Engineer: The target is the bacterial isomerase YddE: MKICLELPVEIIDAGLHTLIVPLNSIQKLLSVYPNESGLKDFCLENTIDIILIFSMNAVDKNNIAHTRVFAPKYGYLEDPATGSGDSAFGYYMLKHGLWDGSLCSIEQGGDNRVFNIIKLQFQDNVLLFGGKATIRIDGVYYY

The starting nanobody, numbered sequentially like the target, is: QVQLQESGGGLVQAGGSLRLSCAASGNSPDLNYMGWYRQAPGKEREFVAAINNHGIARYADSVKGRFTISRDNAKNTVYLQMNSLKPEDTAVYYCASGLGAYWGQGTQVTVSS

The two are predicted to dock like this:
């Protein structure tokens, strides 16, 4: 039995319309392989710019969550990094009490075993984000 | 795979306290976010509390201030301290990992008035 009783699928606009979808398993998240043309049609039909799927379980225990971002309208099946998607997810986490706004790290990427590390912080009513290339190489590749 | 085993349920009078434990066997990244849900007879299962491995806890409004979730990451065990219990807290309490990837079998909590 699978139930996600506490967390909704919803659209958050932090620059682009981002559909945020919770998944209950990191393994399920890592193995998603969407049909690109079907996903593009869905986004166009529903006025969605970005689809972000996530799990509150990360491969590295030091990271707060794992995300994957799809932007088929813009010629990418999977976007390796996007400010609007990460910002929308940050606001989603604040809205639902999943994060207190302190500096945190998010893993981003699929099952190719090399993840981007995205830093988020909410400060002075502004959501800040950034990446750390050294952490991507050390923490993801050899772990 | 991961298996979850709840313990600590029982019968208690209103105003009393109970402490539930959820021991996880196995090793999985899905143990990073763990929580408690409950189901009263004739009602849908509802969220009670959750905690991630960084200590950020969430609570349903109905239990906030009375219940405290905590965890021991070394033992893969999550606890729910339930204080000031009310008859309305009577339910089967389930431990879950992830957002419901794995569920325990449940432990009965009965609060008599």
């Amino acid at each position: 039995m699978k139930i996600c009783l506490e967390l909704p699928v919803e659209i958050i606009d932090a620059g682009l319309h981002t559909l945020i979808v919770p998944l209950n398993s990191i393994q399920k998240l890592l193995s998603v392989y969407p049909n690109e043309s079907g996903l593009k049609d869905f986004c166009l039909e529903n006025t969605i710019d970005i689809i972000l799927i996530f799990s509150m379980n990360a491969v590295d225990k030091n990271n707060i969550a794992h995300t994957r971002v799809f932007a088929p309208k813009y010629g990418y099946l999977e976007d390796p990094a996007t400010g609007s998607g990460d910002s929308a997810f940050g606001y989603y986490m604040l809205k639902h009490g999943l994060w207190d706004g302190s500096l945190c790290s998010i893993e981003q990427g699929g099952d190719n075993r090399v993840f981007n590390i995205i830093k988020l912080q909410f400060q002075d009513n502004v959501l800040l984000f950034g990446g750390k290339a050294t952490i991507r190489i050390d923490g993801v590749y050899y772990y | 795979q991961v298996q979850l085993q709840e313990s600590g349920g029982g019968l208690v009078q209103a105003g009393g306290s109970l402490r539930l434990s959820c021991a996880a066997s196995g090793n999985s990244p899905d143990l990073n976010y763990m929580g408690w849900y409950r189901q009263a007879p004739g009602k849908e299962r509802e969220f009670v509390a959750a905690i991630n491995n960084h200590g950020i806890a969430r609570y349903a409004d109905s239990v906030k201030g009375r219940f405290t979730i905590s965890r021991d990451n070394a033992k893969n065990t999550v606890y729910l301290q339930m204080n000031s219990l009310k008859p309305e807290d009577t339910a089967v309490y389930y431990c879950a990992s992830g957002l419901g990837a794995y569920w325990g079998q449940g432990t009965q909590v009965t609060v008599s008035s």

Analyst: All structures and binding outcomes here are computed predictions, not measurements.

Engineer: With the starting nanobody as the template, what do H54W and R58Y in CDR2 do?

Analyst: The design is predicted to bind far worse and has no reliable pose. In the template, H54 hydrogen-bonds to the backbone of target N62, while R58 forms a salt bridge with target E6. Tyrosine cannot supply that positive charge, though either swap could be responsible.

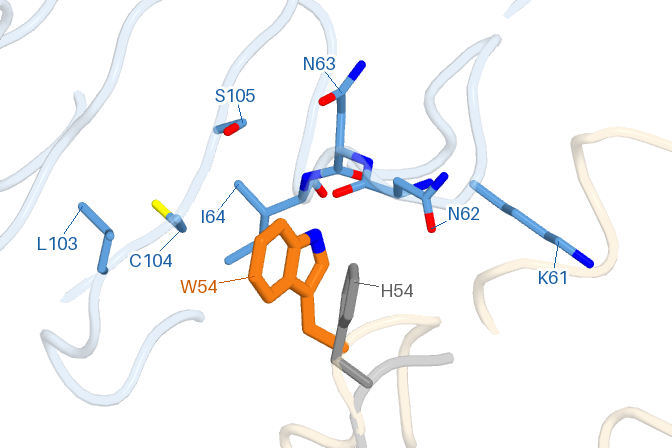
H54W near target N62 and I64, with the old side chain gray, the new one orange and target residues blue. Dashes in these pictures mark polar contacts in a single prediction; the description keeps to bonds found in a majority of the models.

Engineer: What about S28D in CDR1?

Analyst: It is predicted to be neutral, so the template stays. Neither serine nor aspartate keeps a consistent contact with the target.

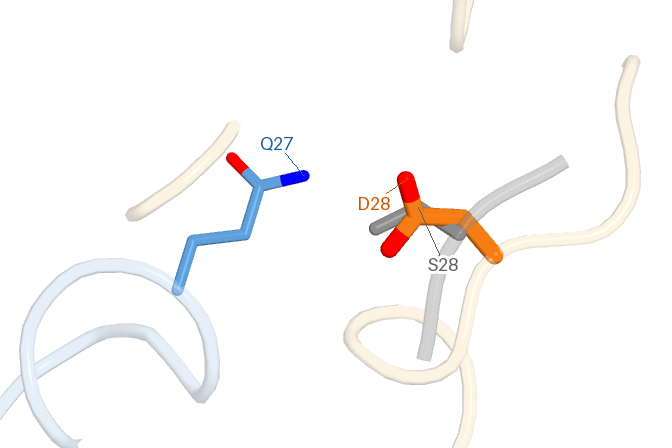
S28D with target Q27.

Engineer: And A101K in CDR3?

Analyst: That swap is predicted to be deleterious. Alanine only grazes target N24 and S25, and with lysine the binding geometry becomes uncertain. A long, positive side chain may suit this spot poorly.

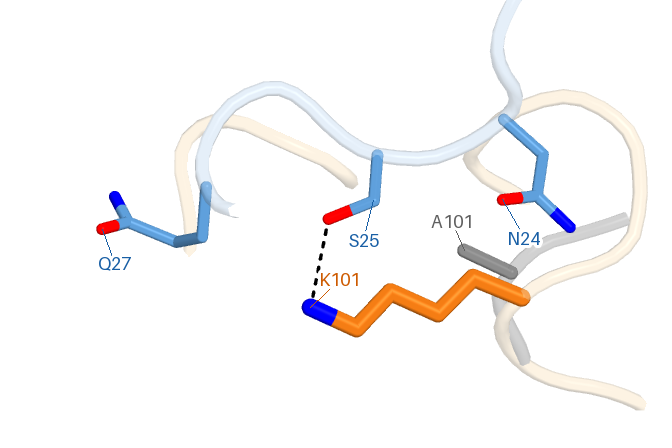
A101K near target N24, S25 and Q27.

Engineer: How does D30S in CDR1 fare?

Analyst: Binding is predicted to be far worse. The aspartate hydrogen-bonds to target S25, N57 and the backbone of I26. The serine design cannot be placed confidently, so what becomes of those bonds is unclear.

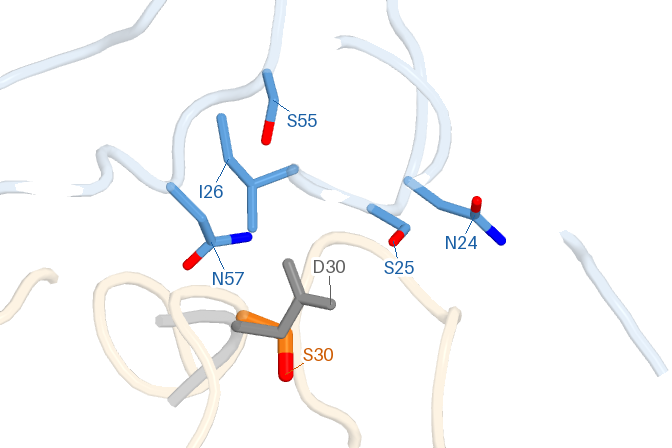
D30S laid onto the template's pose, near target S25, I26 and N57.

Engineer: What if D30F is paired with A101V?

Analyst: Together they are predicted to be strongly deleterious, with no dependable pose. Phenylalanine brings a bulky ring to a polar patch, and valine adds branching beside target N24 and S25. Either might fit badly.

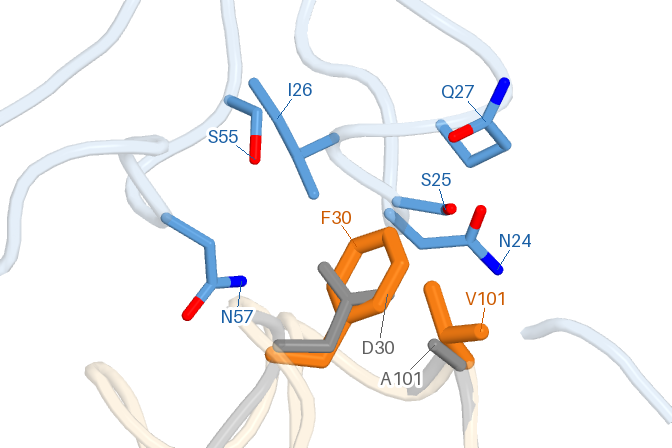
D30F and A101V laid onto the template's pose, near target N24, S25 and N57.

Engineer: What happens with Y33H in CDR1 and R58K in CDR2?

Analyst: The design is predicted to bind far worse, and its placement is uncertain. Y33 hydrogen-bonds to target E6 and lies against target M56 and L98. R58, besides its salt bridge with E6, bonds to the backbone of target H96 and rests on target G97 and L98. Histidine is smaller and more polar than tyrosine, and lysine keeps the charge but lacks arginine's flat, hydrogen-bonding tip, so either could weaken these contacts.

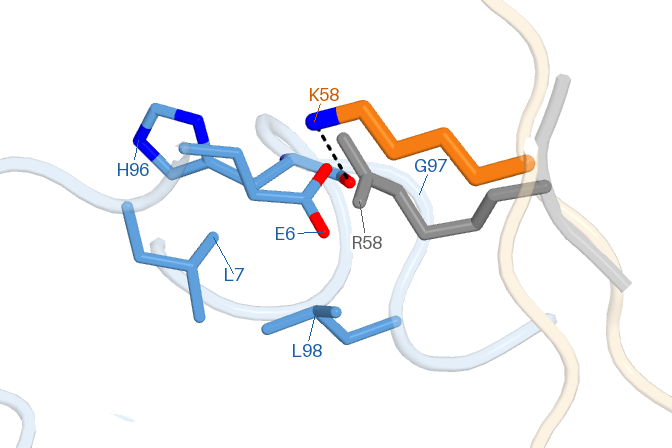
R58K near target E6, H96, G97 and L98.

Engineer: And D30G?

Analyst: This design is predicted to bind better and becomes the template. Glycine gives up the aspartate's hydrogen bonds and just brushes target N57, and binder N32 loses its bond to the backbone of target A58. Meanwhile, binder I56 gains packing against target D100, and binder A101 against target S25. The aspartate's bonds are therefore dispensable in the model. Glycine's backbone freedom may let the loop settle in a way serine does not.

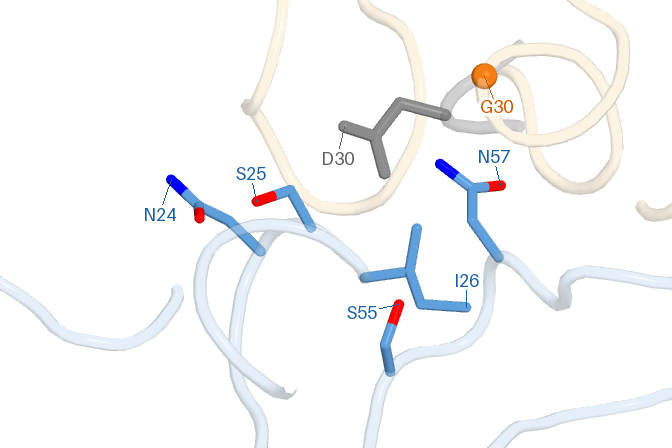
D30G near target S25, I26 and N57.

Engineer: What comes of G98S with Y102R in CDR3?

Analyst: The pair is predicted to bind far worse. G98 lightly touches target N24 and N57, and Y102 skims target Q27. Those faint contacts don't explain the drop, and the new design offers no trustworthy pose to compare.

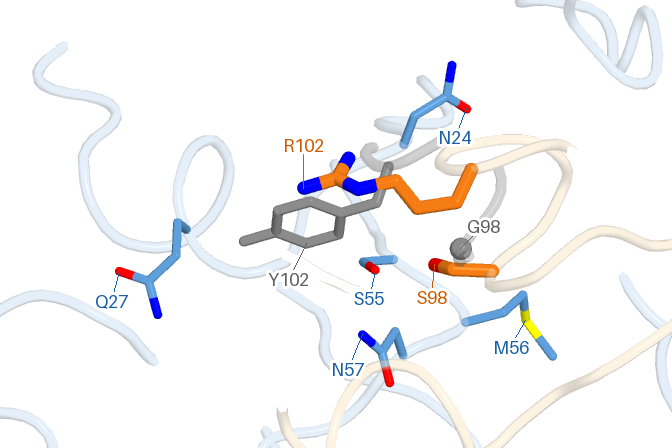
G98S and Y102R near target N24, Q27 and N57.

Engineer: How about Y33R in CDR1?

Analyst: It is predicted to be highly deleterious, leaving the pose unresolved. Y33 rests against target M56 and L98 and hydrogen-bonds to target E6, while its backbone bonds to target N57. Arginine could in principle pair with E6, but probably cannot replace tyrosine's ring on that hydrophobic surface.

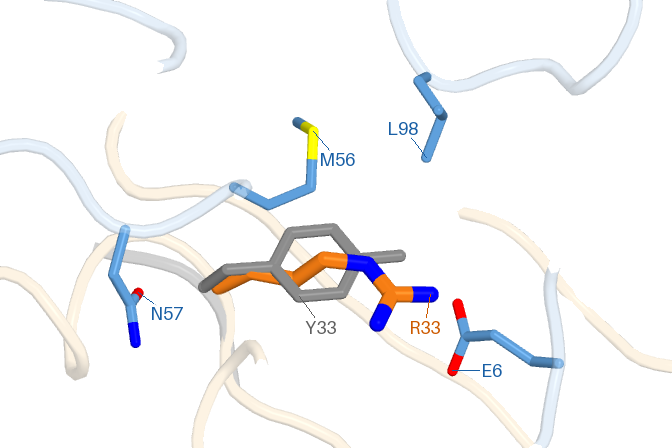
Y33R laid onto the template's pose, near target E6, M56, N57 and L98.

Engineer: And Y33Q together with L99A in CDR3?

Analyst: Far worse binding is predicted, with no clear placement. L99 lies against target E6, L7, N24 and M56, and shares a backbone hydrogen bond with N24. Alanine is much shorter, and glutamine lacks Y33's ring, so both swaps plausibly cost hydrophobic packing.

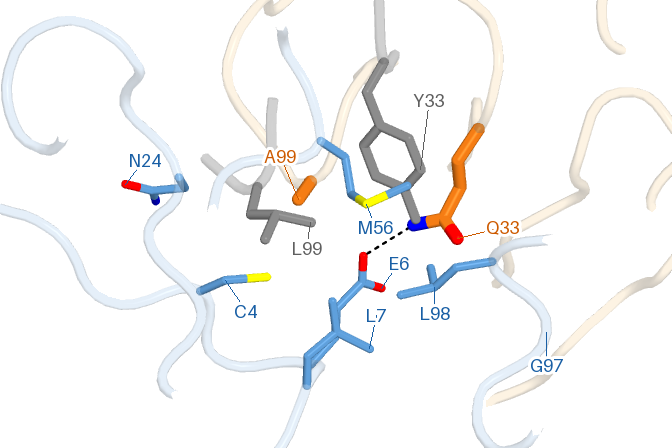
L99A and Y33Q near target E6, L7, M56 and L98.

Engineer: What does P29I do in CDR1?

Analyst: This swap is predicted to be strongly deleterious. Proline sits against target I26, whereas the isoleucine design has no reliable pose. Since isoleucine is also hydrophobic, proline's shape or its restraint on the loop may be what matters.

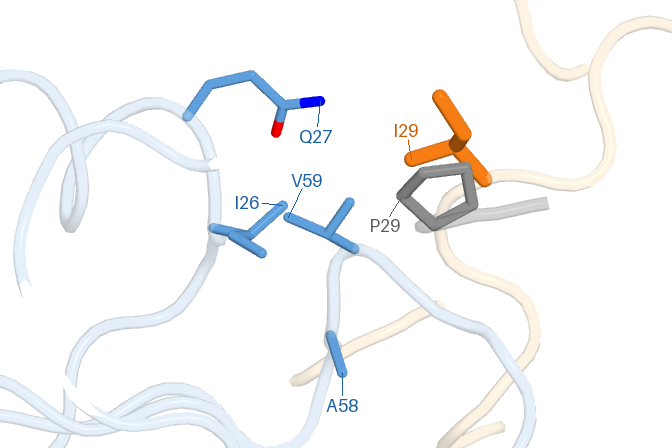
P29I near target I26 and V59.

Engineer: What about N52T in CDR2 with G100A in CDR3?

Analyst: The design is predicted to bind much worse, and its geometry is uncertain. N52 makes only glancing contact with target I64 and L98, as G100 does with target N24. Branching or lost flexibility could disturb the loops, but the contacts don't settle it.

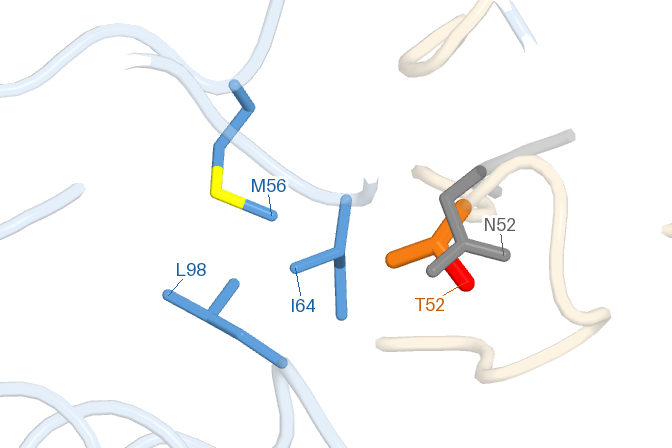
N52T near target M56, I64 and L98.

Engineer: And G30A with G98W?

Analyst: That combination is predicted to be highly deleterious, with no convincing pose. Both glycines lie at the edge of target N57. Added side chains might crowd it or restrict the binder's loops, though the two effects cannot be separated.

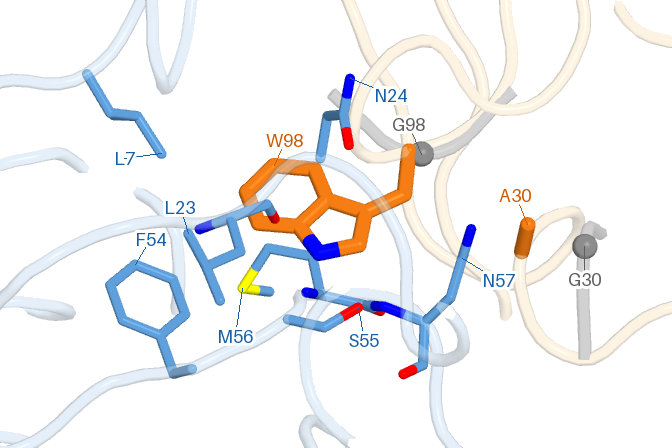
G98W and G30A laid onto the template's pose, near target N24, M56 and N57.

Engineer: How do L31I in CDR1 and A101D in CDR3 fare?

Analyst: They are predicted to be beneficial, and both enter the template. Position 31 grazes target N57 before and after. A101 rested against target S25, and D101 reaches target N24 as well. A short, polar side chain may suit these neighbors better than lysine did, but neither swap can take the credit alone.

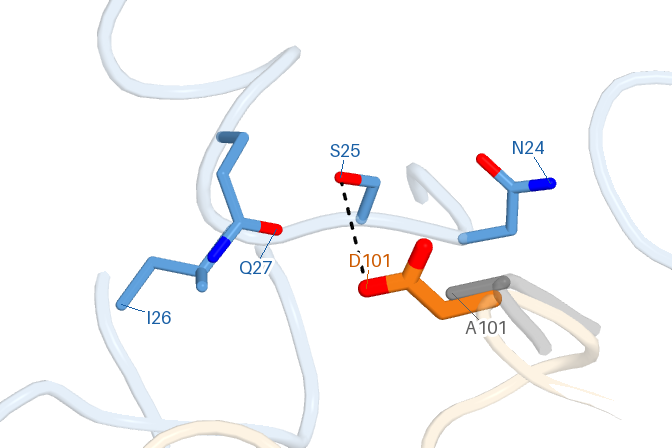
A101D near target N24 and S25.

Engineer: What about Y102F?

Analyst: Binding is predicted to stay about the same, and the template keeps tyrosine. Neither ring has a persistent target contact now, so the hydroxyl appears to matter little.

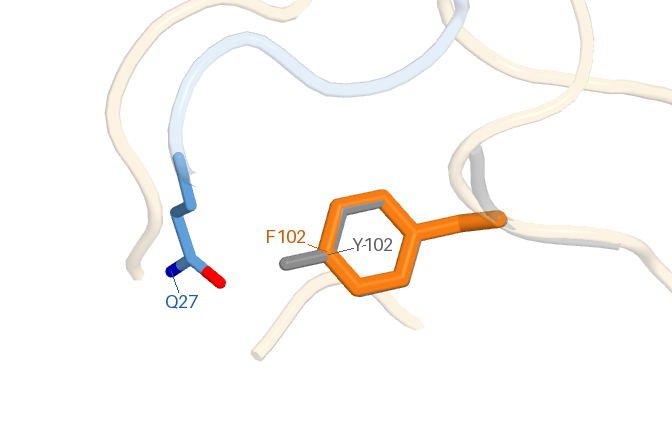
Y102F with target Q27.

Engineer: And H54R with I56Y in CDR2?

Analyst: This design is predicted to bind better, so both swaps are kept. H54 had only faint contact with target N62 and I64, while R54 hydrogen-bonds to the backbone of target L103. I56 leaned on target D100, while Y56 spreads across G97, L98, W99 and D100. Binder R58 loses its bond to the backbone of target H96. Arginine's reach, tyrosine's broad ring or both may outweigh that loss.

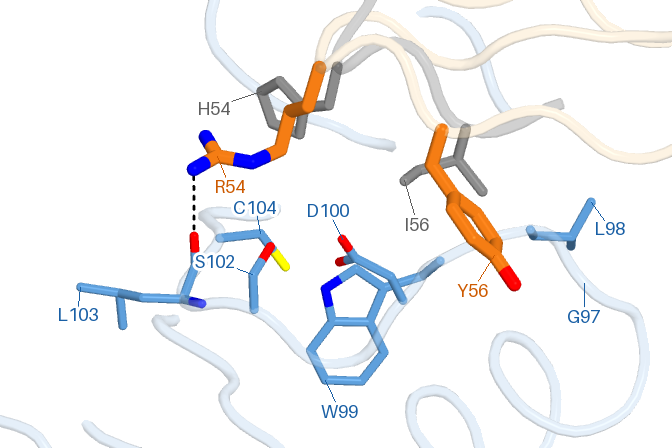
I56Y and H54R near target G97, L98, W99, D100 and L103.

Engineer: Which design is best overall?

Analyst: That last one, carrying D30G, L31I, H54R, I56Y and A101D. It is predicted to bind far better than the start, with a confidently modelled interface. Its sequence is: QVQLQESGGGLVQAGGSLRLSCAASGNSPGINYMGWYRQAPGKEREFVAAINNRGYARYADSVKGRFTISRDNAKNTVYLQMNSLKPEDTAVYYCASGLGDYWGQGTQVTVSS

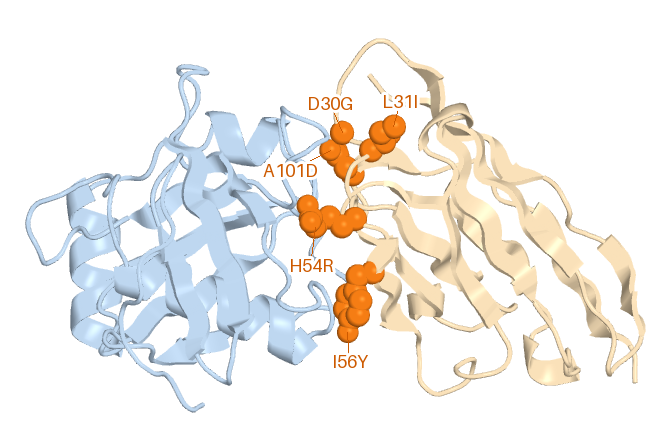
The final complex, with the target pale blue, the binder pale orange and side chains that differ from the start as orange spheres.

Engineer: What does this target want from a binder?

Analyst: The predictions favor hydrophobic packing surrounded by polar contacts. Binder Y33 puts an aromatic ring on target M56 and L98, and binder L99 covers target C4, L7, N24 and M56. Target E6 takes a salt bridge from binder R58, a hydrogen bond from framework Y37 and packing from framework F47. The binder's asparagines at 32, 52 and 53 hydrogen-bond to the target's backbone.

In CDR1, the predictions favor proline at 29, now against target V59, and glycine at 30, whose backbone now bonds to target N57. They also favor a long arginine at 54 paired with an aromatic tyrosine at 56, and aspartate at 101 paired with isoleucine at 31.

They argue against isoleucine at 29, serine at 30, arginine at 33 and lysine at 101. Shrinking L99, enlarging G98 or G100, and replacing N52 or R58 also look risky, though that evidence comes only from paired swaps.